Researcher: The target is a transglycosylase SLT domain-containing protein from a Verrucomicrobiota bacterium: MVGLALDYLLRTDYNIENCSGKNNVHVDTKKPAGMSLRSDAPISRQDAIQAISWLKKNFAKQIAVAVEGTHYSADHICGIACQETAYFWLRLIDKISVEDVCARCVLDASGDAPNTTRKTFPCDTKAFRKEYGDERTDALIEEANKTRLLRGYSRKNWVYKGYGLFQYDLQFIRVDPDFFFEKQWYRFDACLERVMRELRGTWARHGKIFEAIRAYNGAGNRAAVYAQNVMAYSGFSGEVSETMLA

The starting binder is a nanobody, numbered sequentially along its chain: EVQLLESGGGEVQPGGSLRLSCAASGFIIDYSMVSWYRQAPGKQREWVSTITVKGITKYAESVKGRFTISRDNAKNTLYLQMSSLRAEDTAVYYCAKASYSPLDYDDESIYKYWGQGTLVTVKP

Modeller: Every structure and binding outcome here is computed, not measured.

Researcher: The binder's Leu103, in CDR3, rests against the target's Gly69. Would Leu103→Lys change binding?

Modeller: No, predicted binding is essentially the same. Lysine still meets Gly69, probably using its hydrocarbon stem much as leucine does, though the binder's Val53 loses its packing against target Glu68. Leucine stays.

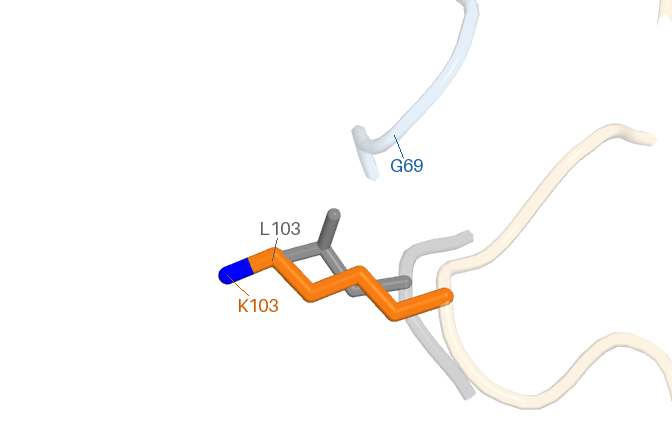
Leu103→Lys beside target Gly69, with the old side chain gray, the new one orange and the target blue. Dashes in these pictures mark polar contacts in a single prediction; the text goes by what most predictions agree on, which may be fewer bonds.

Researcher: The binder's Gly26, in CDR1, makes a backbone hydrogen bond to target Ser241. True or false: Gly26→Pro would favor binding.

Modeller: False; it is predicted to disfavor binding greatly, so glycine stays. No reliable bound arrangement emerges. Proline lacks an amide hydrogen and restricts the backbone, either of which could disrupt this contact.

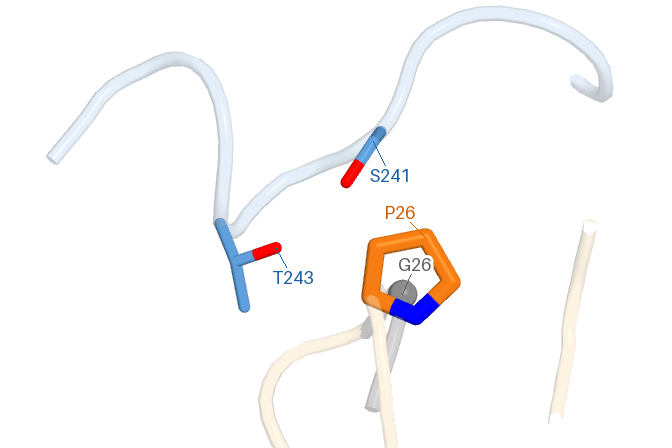
Gly26→Pro near target Ser241 and Thr243.

Researcher: Back at the contact with target Gly69, how well does the nanobody bind after Leu103→Thr?

Modeller: Probably less well, and the swap is dropped. The modelled placement is too uncertain to read contacts from. Threonine's short, polar, branched side chain may cover Gly69 poorly.

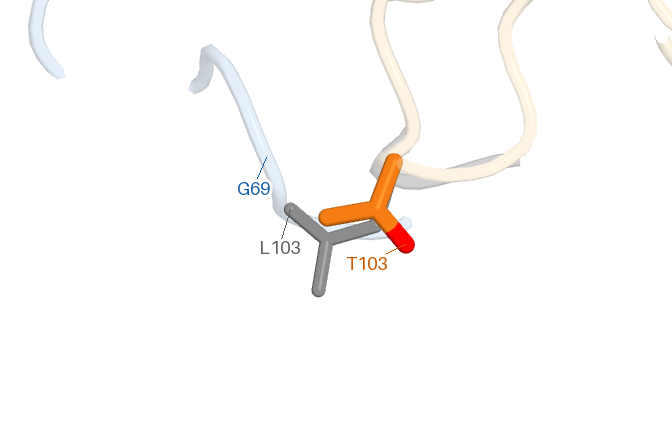
Leu103→Thr beside target Gly69.

Researcher: The binder's Lys54, in CDR2, lies against target Glu68 and hydrogen-bonds to it through the backbone. Does Lys54→Asp gain affinity?

Modeller: No, predicted affinity falls sharply, so lysine remains. There is no dependable structure to inspect, but a carboxylate next to Glu68 would plausibly repel it.

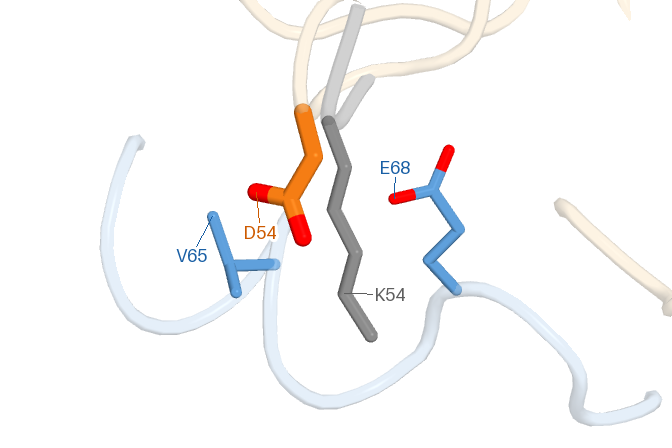
Lys54→Asp with target Val65 and Glu68.

Researcher: Would Gly26→Leu, where the binder's backbone bonds to target Ser241, make any difference?

Modeller: Essentially none is predicted, and the working design keeps glycine. The bond survives, while binder Val53 loses its packing against target Glu68. There seems to be room for a side chain, suggesting that proline's trouble lies in its backbone.

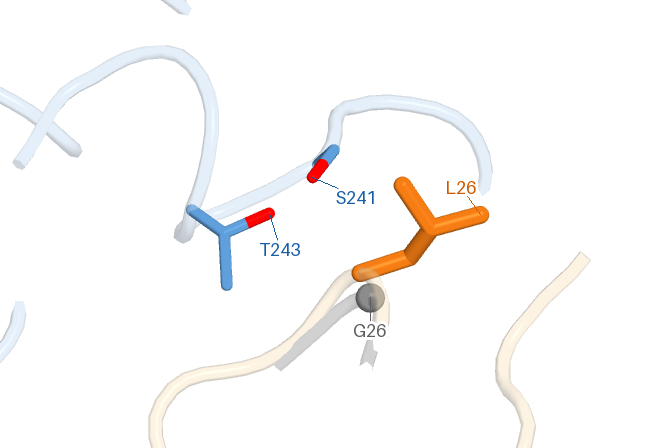
Gly26→Leu near target Ser241 and Thr243.

Researcher: The binder's Ser101, in CDR3, touches target Glu68 and shares a backbone-to-backbone hydrogen bond with target Gly69. True or false: Ser101→Gly would favor binding.

Modeller: False; expected binding is far weaker, and serine stays. The binder cannot be placed with confidence. Glycine removes the side chain and frees the backbone, which may unsettle the pairing between the loops.

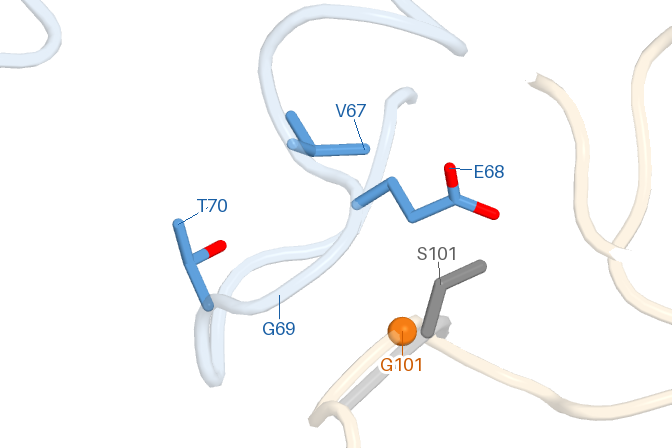
Ser101→Gly with target Val67, Glu68, Gly69 and Thr70.

Researcher: The binder's Tyr31, in CDR1, sits against Ala60 and Lys61 on a target helix. How well does it bind after Tyr31→Phe?

Modeller: Probably far less well, so tyrosine is retained. The prediction offers no trustworthy complex. Only the hydroxyl is removed, which suggests that it matters, but tyrosine's contacts don't explain why.

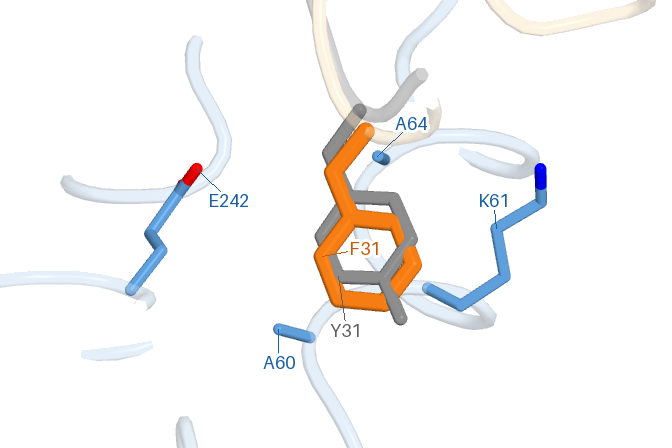
Tyr31→Phe among target Ala60, Lys61, Ala64 and Glu242.

Researcher: Is Ser101→Thr, at the binder's contact with target Glu68 and Gly69, a gain-of-affinity swap?

Modeller: Yes, predicted affinity improves, and this becomes the working design. Threonine keeps both contacts. Elsewhere, binder Asp30 gains a salt bridge to target Lys61, and binder Met33 meets Glu68, while binder Thr52 loses its hydrogen bond to that glutamate. Threonine's branching may steady the loop, the reverse of glycine's likely effect.

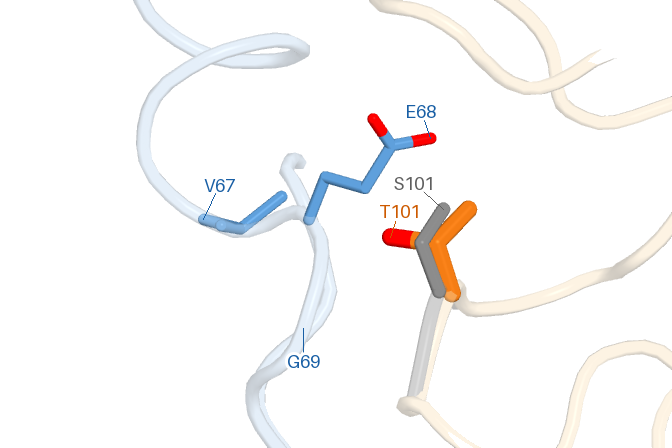
Ser101→Thr with target Val67, Glu68 and Gly69.

Researcher: The binder's Lys54 now touches target Val65 as well as Glu68, keeping its backbone bond. Would Lys54→Arg bind any differently from the working design?

Modeller: No, computed binding is about the same, so lysine stays. Arginine keeps those contacts and adds a salt bridge to Glu68 and a hydrogen bond to Val65's backbone. The cost of immobilizing it and shedding its water may cancel those gains.

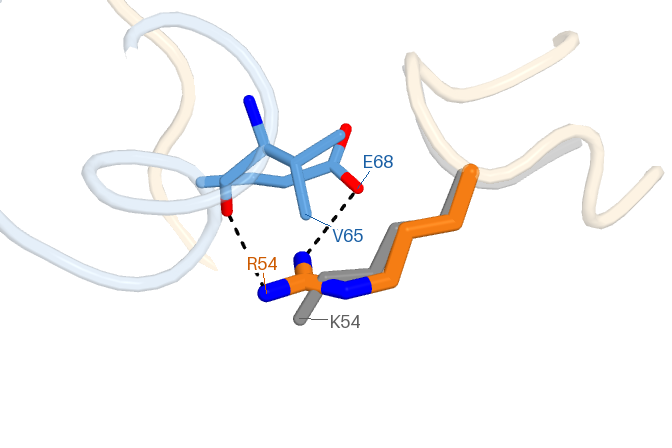
Lys54→Arg with target Val65 and Glu68.

Researcher: In the working design, Gly26 only grazes target Ser241 and Glu242. True or false: Gly26→Ala would favor binding.

Modeller: False; predicted binding is essentially unaffected, and glycine remains. Alanine brushes those residues and target Thr243, probably too lightly to matter.

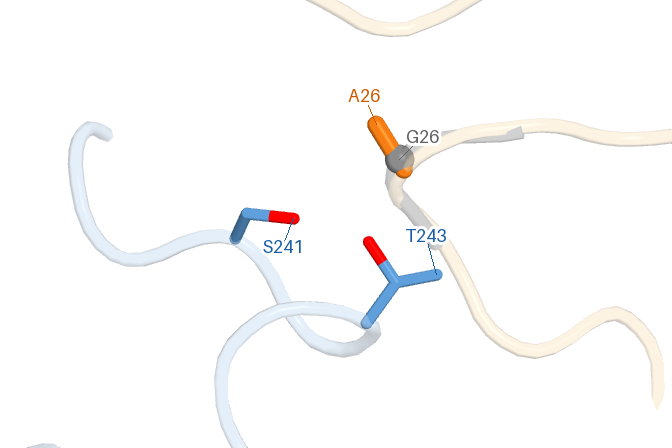
Gly26→Ala near target Ser241 and Thr243.

Researcher: The binder's Ile28, in CDR1, nestles against target Glu242 and Met244, with a backbone hydrogen bond to Glu242. How is binding after Ile28→Trp?

Modeller: It is expected to be weaker, so isoleucine stays. Tryptophan keeps the bond and contacts target Glu242, Thr243 and Ala246. Binder Tyr31 reaches Glu242 too, and binder Thr101 adds hydrogen bonds to the backbones of target Val67 and Thr70. However, the Met244 contact disappears, and binder Met33 leaves target Glu68. The bulky ring may shift the fit unfavorably, though the contacts don't settle that.

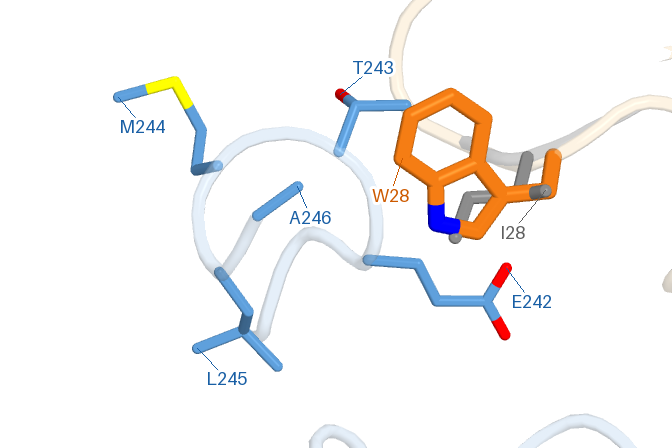
Ile28→Trp alongside target residues Glu242 through Ala246.

Researcher: The binder's Thr52, in CDR2, now makes only glancing contact with target Glu68. Does Thr52→Val raise affinity?

Modeller: No, it lowers predicted affinity, and threonine is kept. Valine presses against Glu68, but binder Met33 and Lys54 stop packing there, and binder Asp30 loses its salt bridge to target Lys61. A methyl is probably a poorer neighbor for the carboxylate than a hydroxyl.

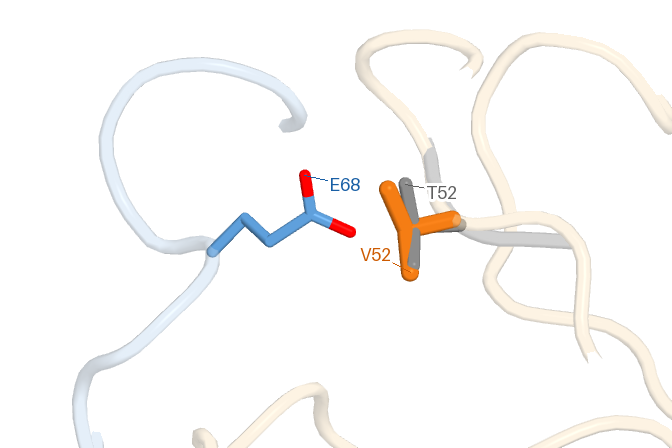
Thr52→Val beside target Glu68.

Researcher: The binder's Asp30, in CDR1, holds target Lys61 through that salt bridge and a backbone hydrogen bond. Would Asp30→Glu alter binding?

Modeller: Yes, it is predicted to bind more strongly, and the swap joins the working design. The salt bridge persists, although the backbone bond goes, as does binder Met33's packing against target Glu68. The longer side chain may let the charges pair with less strain.

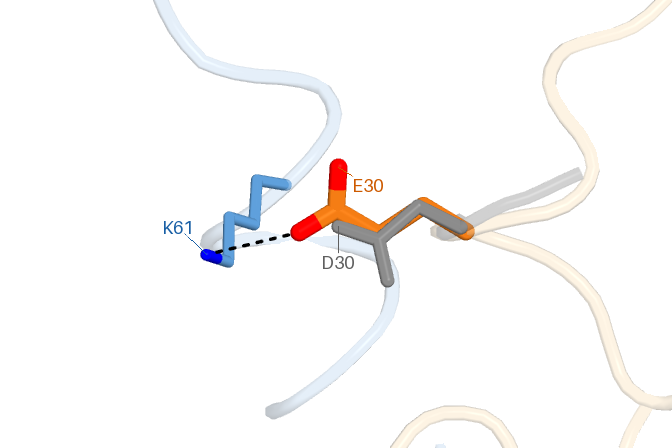
Asp30→Glu beside target Lys61.

Researcher: In this round, the binder's Leu103 still rests on target Gly69. True or false: Leu103→Pro would favor binding.

Modeller: True, according to the prediction, and it is carried forward. Proline keeps the Gly69 contact and also reaches target His71. Its ring may fit this surface closely while holding CDR3 in a suitable shape.

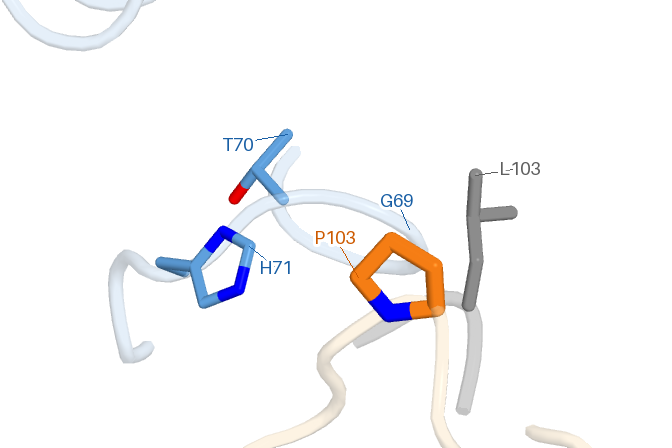
Leu103→Pro with target Gly69, Thr70 and His71.

Researcher: Which design is best overall?

Modeller: The one with Asp30→Glu + Ser101→Thr + Leu103→Pro. Its predicted binding is far better than the starting design's, with moderate confidence in the modelled interface.

Its sequence is: EVQLLESGGGEVQPGGSLRLSCAASGFIIEYSMVSWYRQAPGKQREWVSTITVKGITKYAESVKGRFTISRDNAKNTLYLQMSSLRAEDTAVYYCAKASYTPPDYDDESIYKYWGQGTLVTVKP

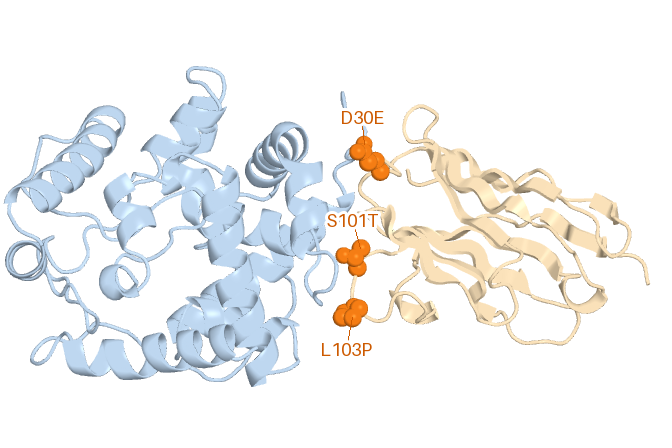
The whole final complex, with the target pale blue, the binder pale orange and the side chains that differ from the start as orange spheres.

Researcher: What does this target want from a binder?

Modeller: The predictions favor a grip centered on the target's Glu68 and Gly69. In the binder's CDR2, that means a hydroxyl at 52, backbone bonds from Val53 and Lys54, and a long, positive side chain at 54. In CDR3, they favor threonine at 101 and proline at 103, while Tyr100 lies against target His71 and Ser73. In CDR1, they favor glutamate at 30 facing target Lys61, tyrosine at 31 on the same helix, and isoleucine over tryptophan at 28.

Binder position 26 tolerates alanine or leucine, but the predictions argue against proline there, phenylalanine at 31, valine at 52, aspartate at 54, glycine at 101 and threonine at 103. Extra contacts alone do not reliably improve predicted binding.